# Reading a minibinder interface on nuclear transport factor 2

The surface this binder covers on fungal nuclear transport factor 2 runs from the end of a helix, through the loop that follows, and across neighbouring strands and loops to the C-terminal tail. It mixes hydrophobic side chains with polar and charged ones.

Target sequence: MADFNAIAQQFVQFYYQTFDGNRAGLAGLYRDQSMLTFETSSVQGVTAITEKLSTLPFQKVQHQIATFDAQPSSGDGIVVLVTGALLVDEEQKPMNYTQCFKLQPDGAGSYFVLNDVFRLIYSAQ

The binder has 64 residues in three helices, and the first two face the target.

Starting design: SLSPATLEFKAMVERMVRRARKKGSERAVIQAYEMLMDRLRYHGEYRYAEAIREEMEEVLEEMQ

Co-folded model of the target and the binder:
């Protein structure tokens, strides 16, 4: 059995390093069938996803990972859940977030992102 | 009235909007305001969220 935890961990590290460094570099992780939900907005396909990420209102961003979970899923895929904190621009206080990925084999020994759901987390009060 | 945490978030969004306007990016303006409206709706502040939507439309109109 492939080590889905190691695969997911390497993916998440690469994803956030690329996102935080140059998020245009994430385009190769998505396909026409990929779907991204960022807060209240959902888009599908490489072109729409790339445009969405490039127009996020973040000039500088740093993802910090607090928790990480992975499970094998259908299609030899991997479901990944991350919780953490996001530092944006010159802001002093981080924002809590959760993000869920469905990774799917790409047929060439790697994975692509089939589903990507991001939410900022707010206090209940 | 809004909680202190929500007011701080609103101030952050206002800074994001100013930067997005300076760059001429209407999509970034929309996304910043959507973050604020989503948080307001989550806390049941629907009238305030509608006021923010109206403000967003005014900002976008000024950018055209």
């Amino acid at each position: 059995m492939a080590d889905f935890n190691a695969i997911a961990q390497q993916f998440v590290q690469f994803y956030y390093q690329t996102f935080d460094g140059n998020r245009a570099g994430l385009a190769g992780l998505y396909r026409d069938q990929s779907m991204l939900t960022f807060e209240t907005s959902s888009v599908q396909g490489v072109t729409a996803i790339t445009e969405k990420l490039s127009t996020l209102p973040f000039q500088k961003v740093q993802h910090q990972i607090a928790t990480f979970d992975a499970q094998p899923s259908s299609g030899d895929g991997i479901v990944v859940l991350v919780t953490g904190a996001l530092l944006v621009d010159e802001e002093q206080k981080p924002m809590n977030y959760t993000q869920c990925f469905k990774l799917q084999p790409d047929g060439a020994g790697s994975y692509f992102v089939l589903n990507d759901v991001f939410r900022l987390i707010y206090s209940a009060q | 009235s809004l909680s202190p945490a929500t007011l701080e978030f609103k101030a952050m969004v206002e800074r994001m909007v100013r930067r997005a306007r300076k760059k001429g990016s209407e999509r970034a303006v929309i996304q910043a305001y959507e973050m604020l409206m989503d948080r307001l709706r989550y806390h049941g502040e629907y009238r305030y969220a509608e006021a923010i939507r109206e403000e967003m439309e005014e900002v976008l109109e000024e950018m055209q």

All the structures and outcomes described here are computed predictions about the interface, not measurements. Each mutant is built on the running best and compared with it, beginning with the starting design.

## A28→G and H43→L

Both positions lie on binder helix 2. A28 grazes target T55 and P57, while H43 brushes the target's tail from Y122 to Q125. The pair is predicted to destabilize the complex and is dropped. No reliable binding geometry emerges. Glycine may loosen the helix, or leucine may suit the polar tail poorly, but the effects cannot be separated.

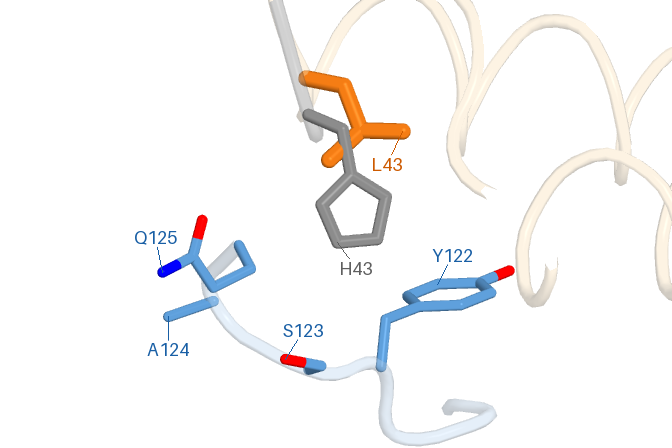
H43→L beside target Y122 to Q125, with the old side chain gray, the new one orange and target residues blue. Dashes in these pictures mark polar contacts in a single prediction; some don't hold up in repeat predictions, and the text doesn't count them.

## Q31→Y

Binder Q31, on helix 2, hydrogen-bonds to target K52 and T55 and rests against K52, L56 and P57. Tyrosine makes a poorer predicted binder. Its placement is uncertain, but a rigid ring plausibly cannot reproduce the bonds of glutamine's amide.

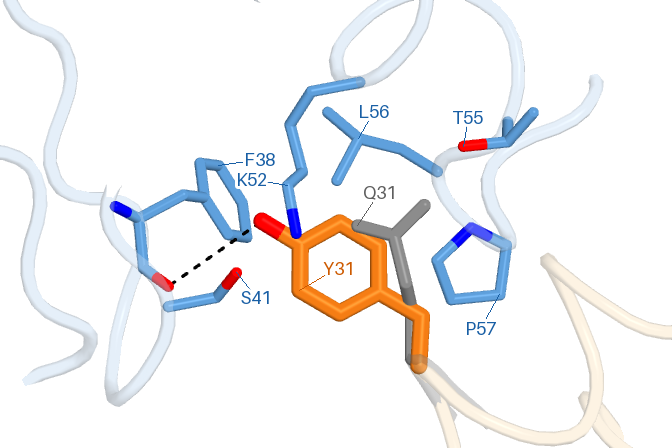
Q31→Y with target K52, T55, L56 and P57.

## A5→E

A5, early in binder helix 1, has no lasting contact with the target. Glutamate is a predicted gain and joins the running best. E5 makes no steady contact either, although binder H43 now meets target Q125 and hydrogen-bonds to it. The benefit may be indirect, since contacts at position 5 do not explain it.

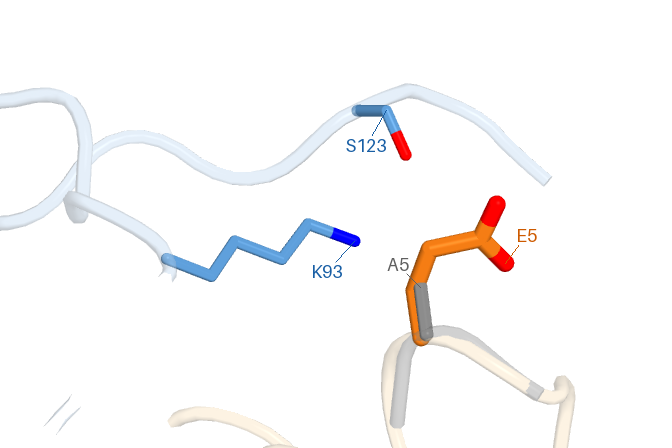
A5→E with target K93 and S123.

## R15→L and E34→D

On binder helix 1, R15 forms a salt bridge with target E91. On helix 2, E34 only skims target S41. The result is a large predicted loss, with no dependable model of the complex. Removing the positive charge beside E91 is a likely cause, though aspartate's weaker preference for helices could contribute.

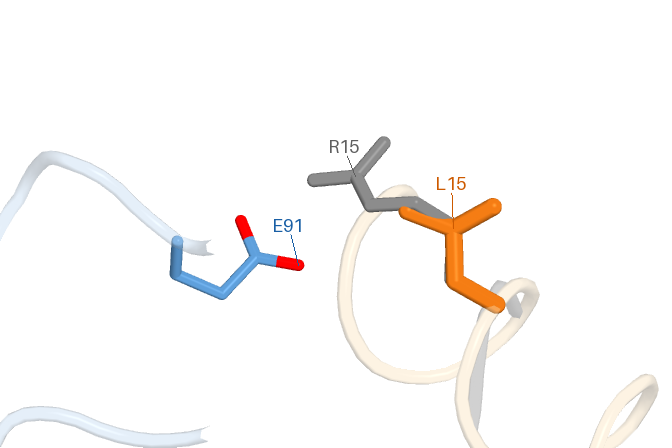
R15→L near target E91, with the mutant laid onto the earlier design's pose.

## Q31→M

In the running best, binder Q31 hydrogen-bonds to target K52 and T55, including their backbones. Methionine is predicted to be harmful, and its contacts cannot be assigned. It is similar in length but has no amide, which suggests that filling the space is not enough.

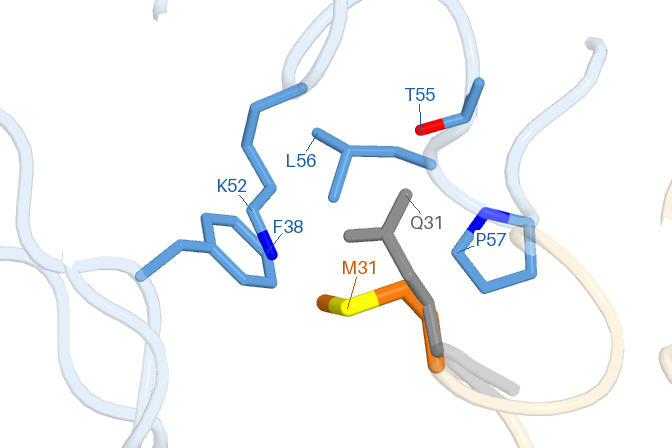
Q31→M among target F38, K52, T55, L56 and P57.

## R27→K and A28→S

Binder R27, on helix 2, lies against target E51 and T55 and forms a salt bridge with E51. Its neighbour A28 is in faint contact with target T55 and P57. Together the changes are predicted to stabilize the complex, and both are carried forward.

K27 keeps arginine's contacts, while S28 adds a hydrogen bond to the backbone of target T55. A small hydroxyl reaching an exposed backbone group is an appealing explanation, although neither change is tested alone.

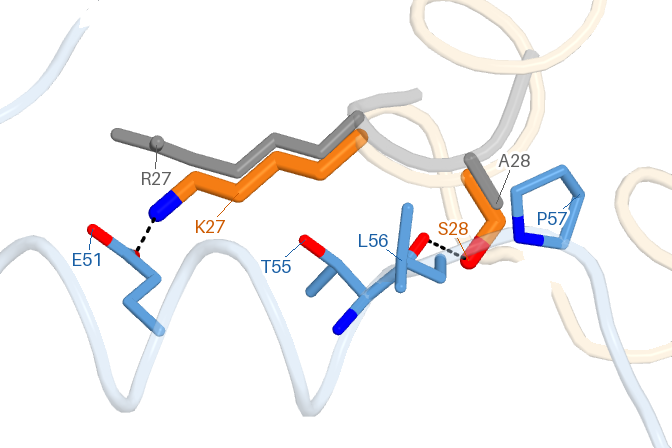
R27→K and A28→S with target E51, T55, L56 and P57.

## Q31→D and A51→K

Binder Q31 bonds to target K52 and T55, whereas binder A51, on helix 3, has no regular partner on the target. This mutant is a far poorer predicted binder and cannot be placed with confidence. Aspartate is shorter than glutamine and its side chain cannot donate a hydrogen bond, making it the likelier culprit, but the lysine may share the blame.

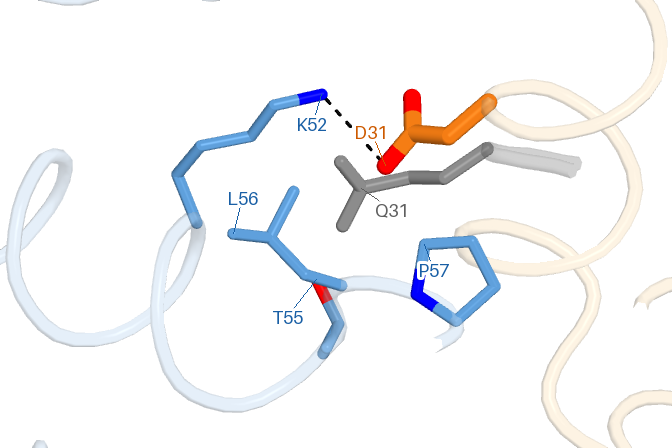
Q31→D with target K52, T55, L56 and P57.

## M35→Q

M35, on binder helix 2, nestles against target P57 and F58. Glutamine is predicted to destabilize the complex severely, and the bound arrangement becomes uncertain. Proline and phenylalanine rings offer an amide little to bond with, so burying it there probably costs its interactions with water and returns little.

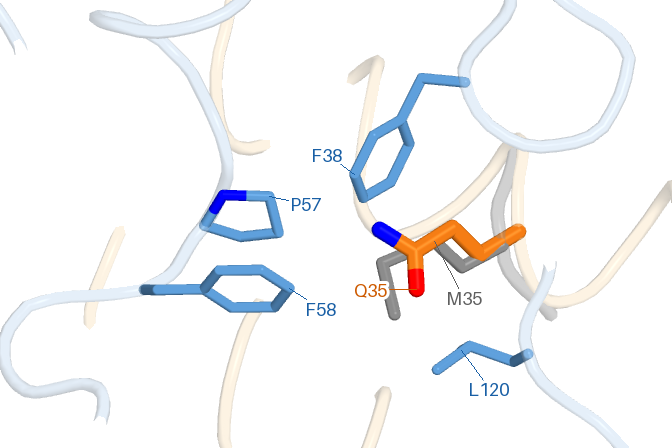
M35→Q amid target F38, P57, F58 and L120.

## D38→N

Binder D38, on helix 2, touches target T40 and forms a salt bridge with target R119, but also sits near the negative charge of target E39. Asparagine is predicted to be helpful and enters the running best.

N38 gives up the salt bridge and hydrogen-bonds to E39. A neutral side chain of nearly the same shape seems to turn repulsion into attraction, outweighing what is lost.

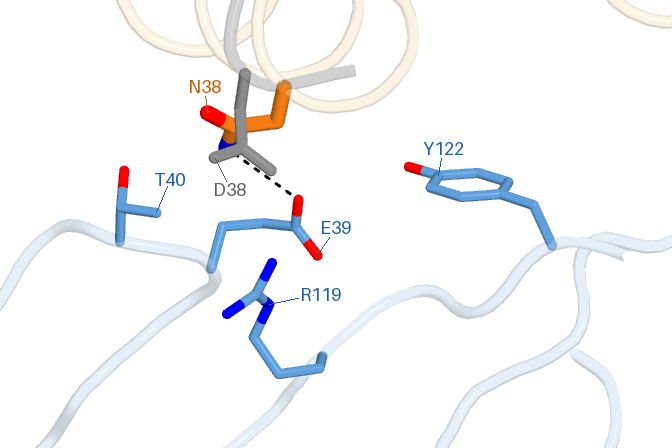
D38→N with target E39, T40, R119 and Y122.

## S3→L

S3, in the binder's opening loop, just reaches target Q125. Leucine makes no appreciable predicted difference, so serine stays. L3 has the same glancing contact, probably too little to bury its hydrophobic surface.

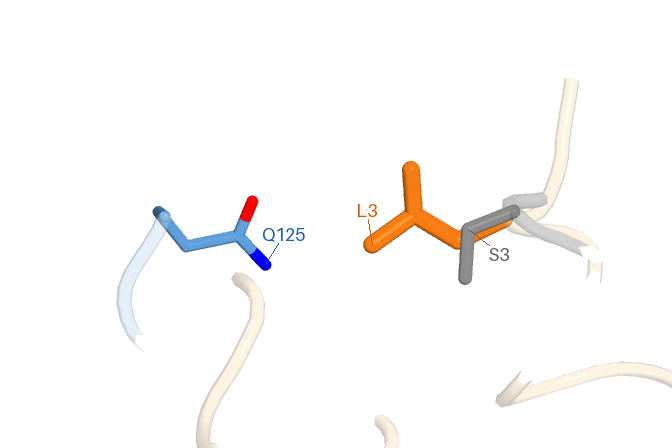
S3→L near target Q125.

## K27→E and H43→Y

Binder K27 pairs with target E51 and touches T55, and binder H43 hydrogen-bonds to target Q125. The combination is predicted to be harmless but no better, and is not kept.

E27 retains only the T55 contact. Y43 leans on target Y122 and Q125 and bonds to the backbone of S123. These new contacts may offset the lost salt bridge, or both changes may matter little.

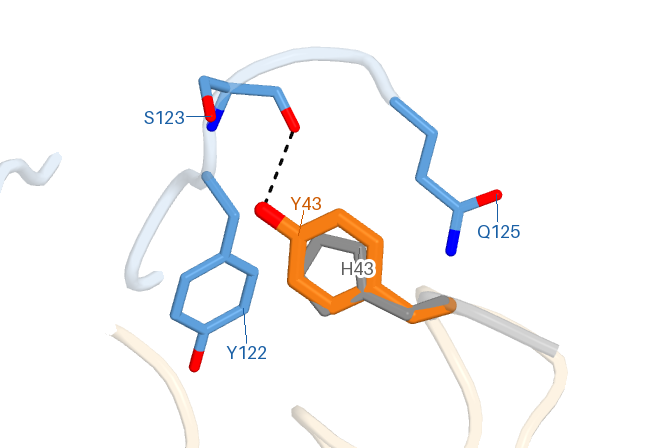
H43→Y with target Y122, S123 and Q125.

## M12→I

M12, on binder helix 1, sits against target E91 and M95. Predicted binding is about the same with isoleucine, and the running best stands. I12 touches E91 but loses M95, so that contact appears dispensable.

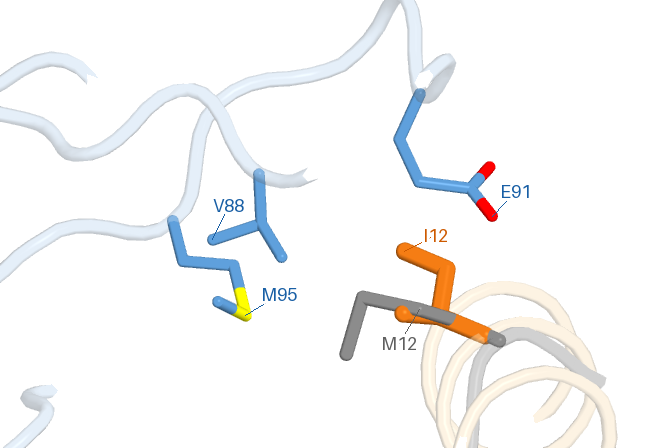
M12→I with target V88, E91 and M95.

## E8→F and K27→H

Both binder residues form salt bridges: E8, on helix 1, with target K93, and K27 with target E51. Replacing them brings a large predicted loss and leaves no trustworthy pose. Position 27 has already given up its bridge without a net penalty, which points toward E8→F. That comparison includes another change, however, and histidine could have its own cost.

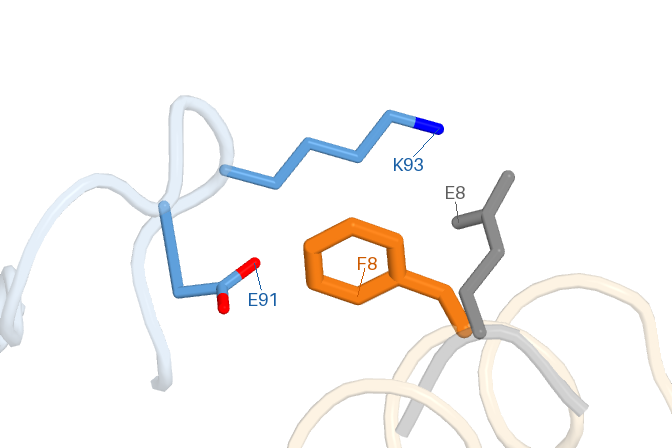
E8→F near target E91 and K93, with the mutant laid onto the earlier design's pose.

## F9→A

The ring of binder F9, on helix 1, covers target M95 and L120. Trimming it to alanine is predicted to be neutral, and F9 remains. A9 has no persistent contact, but binder E5 and T6 gain hydrogen bonds to target S123 and Q125, respectively, which may compensate.

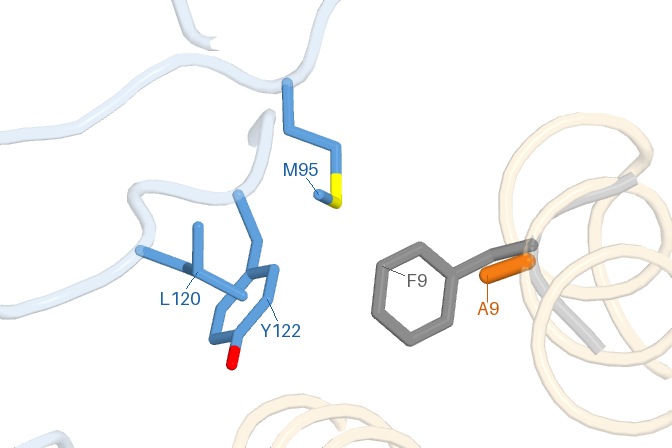
F9→A with target M95, L120 and Y122.

## R53→Y

Binder R53, on helix 3, makes no sustained contact with the target. Tyrosine leaves predicted binding essentially unchanged and is not adopted. It also stays off the interface, which probably explains the result.

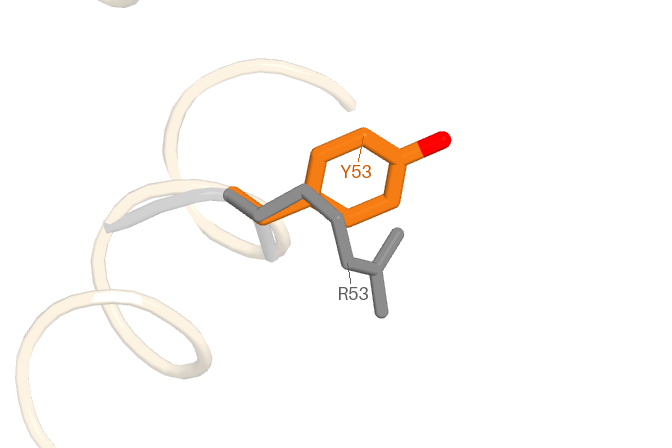
R53→Y, with no target residue close enough to draw.

## M16→L

M16, on binder helix 1, meets target P57, F58 and V88. The mutant is an equally good predicted binder, so methionine stays. L16 keeps P57 and F58 but loses V88, while binder K23 and S28 pick up contacts with target Q59 and P57, respectively. Leucine seems to preserve enough hydrophobic cover.

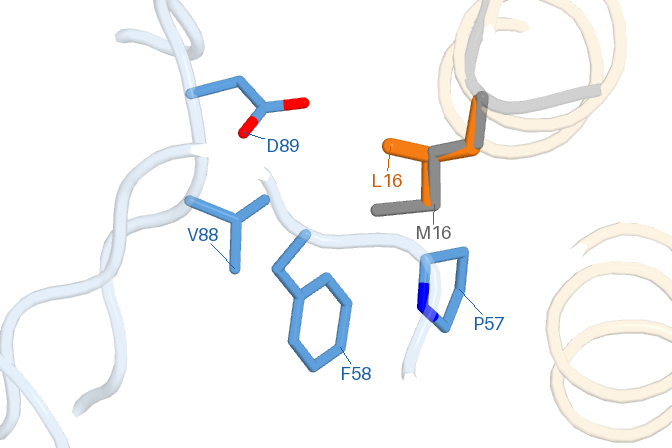
M16→L with target P57, F58, V88 and D89.

## K27→Q and Q31→P

Binder K27 bridges to target E51, and binder Q31 bonds to target K52 and T55. This pair is predicted to be harmful. Q27 touches only T55, and P31 only P57, so the salt bridge and hydrogen bonds are gone. Proline may also distort helix 2, though each change's share is unknown.

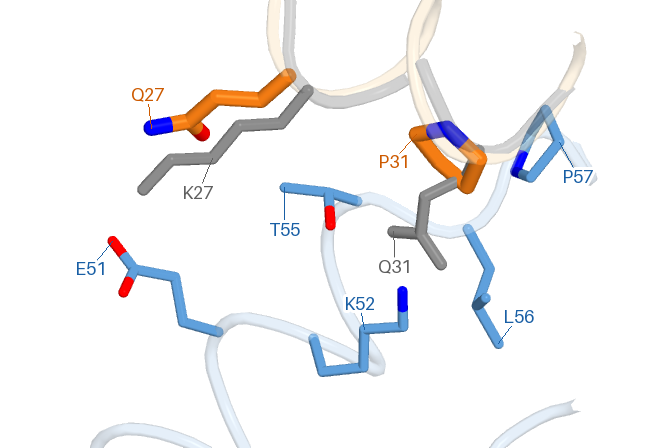
Q31→P and K27→Q with target E51, K52, T55, L56 and P57.

## M12→V

Valine shortens binder M12, which spans target E91 and M95. There is no clear predicted gain or loss, and the change is set aside. Like isoleucine, V12 keeps only E91, while binder M35 gains a contact with target F38. Methionine's full reach again looks unnecessary at position 12.

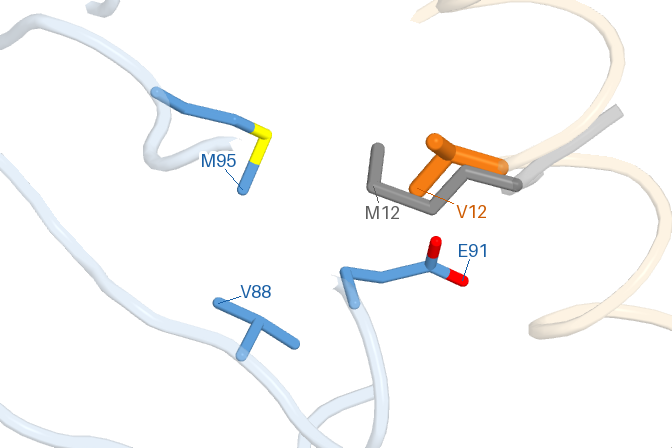
M12→V with target V88, E91 and M95.

## Q31→H and H43→S

Binder Q31 bonds to target K52 and T55, backbones included, and binder H43 bonds to target Q125. The mutant is a poorer predicted binder.

H31 still hydrogen-bonds to K52 and T55, but loses their backbones and the contact with target L56. S43 scarcely reaches Q125, and binder F9 gains a contact with target Y122. The lost backbone bonds, the looser tail contact or both could be responsible.

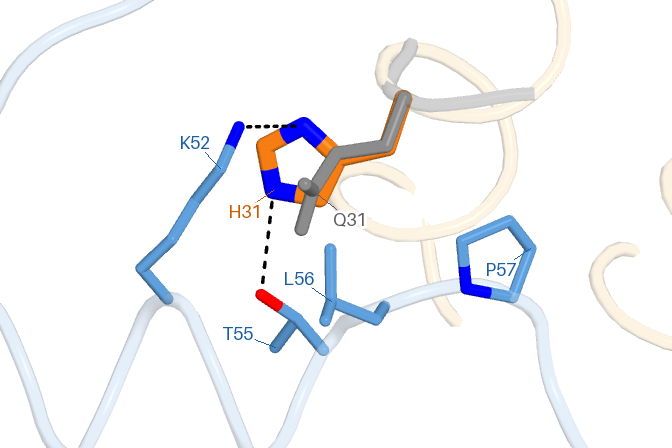
Q31→H with target K52, T55, L56 and P57.

## A5→E, R27→K, A28→S and D38→N together

The best design of the series carries these four changes and is a far better predicted binder than the start.

Final design: SLSPETLEFKAMVERMVRRARKKGSEKSVIQAYEMLMNRLRYHGEYRYAEAIREEMEEVLEEMQ

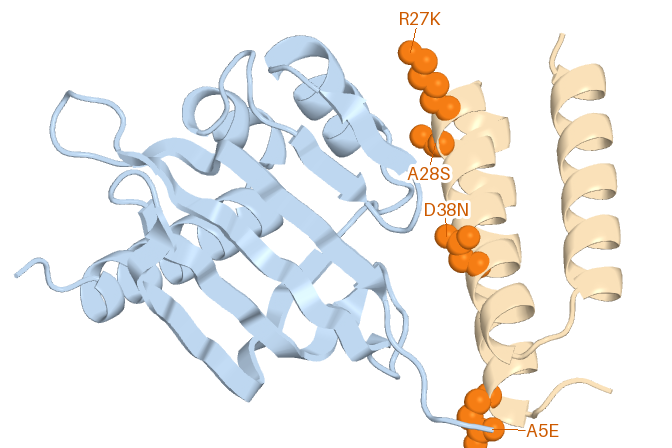
The final complex, with the target pale blue, the binder pale orange and the side chains changed from the start as orange spheres.

## What this target wants from a binder

The predictions favor hydrogen bonding where the target's helix ends, at K52 and T55. Glutamine suits binder position 31: every mutant replacing it fares worse, including those with tyrosine or methionine alone. Nearby, binder S28 and K27 are favored as a pair.

Over target P57 and F58, the predictions favor hydrophobic side chains, with methionine at binder position 35 and methionine or leucine at 16. A polar amide at 35 is one to avoid. Binder positions 9 and 12 are more forgiving, accepting alanine and smaller branched residues, respectively.

Around this patch, the models favor matching the target's charges. Binder E8 faces target K93 and binder R15 faces target E91, and both look worth keeping, though the evidence comes from paired changes. At binder position 38, neutral asparagine is preferred to an acid beside target E39. Glutamate at binder position 5 is also favored, without a direct contact to explain why.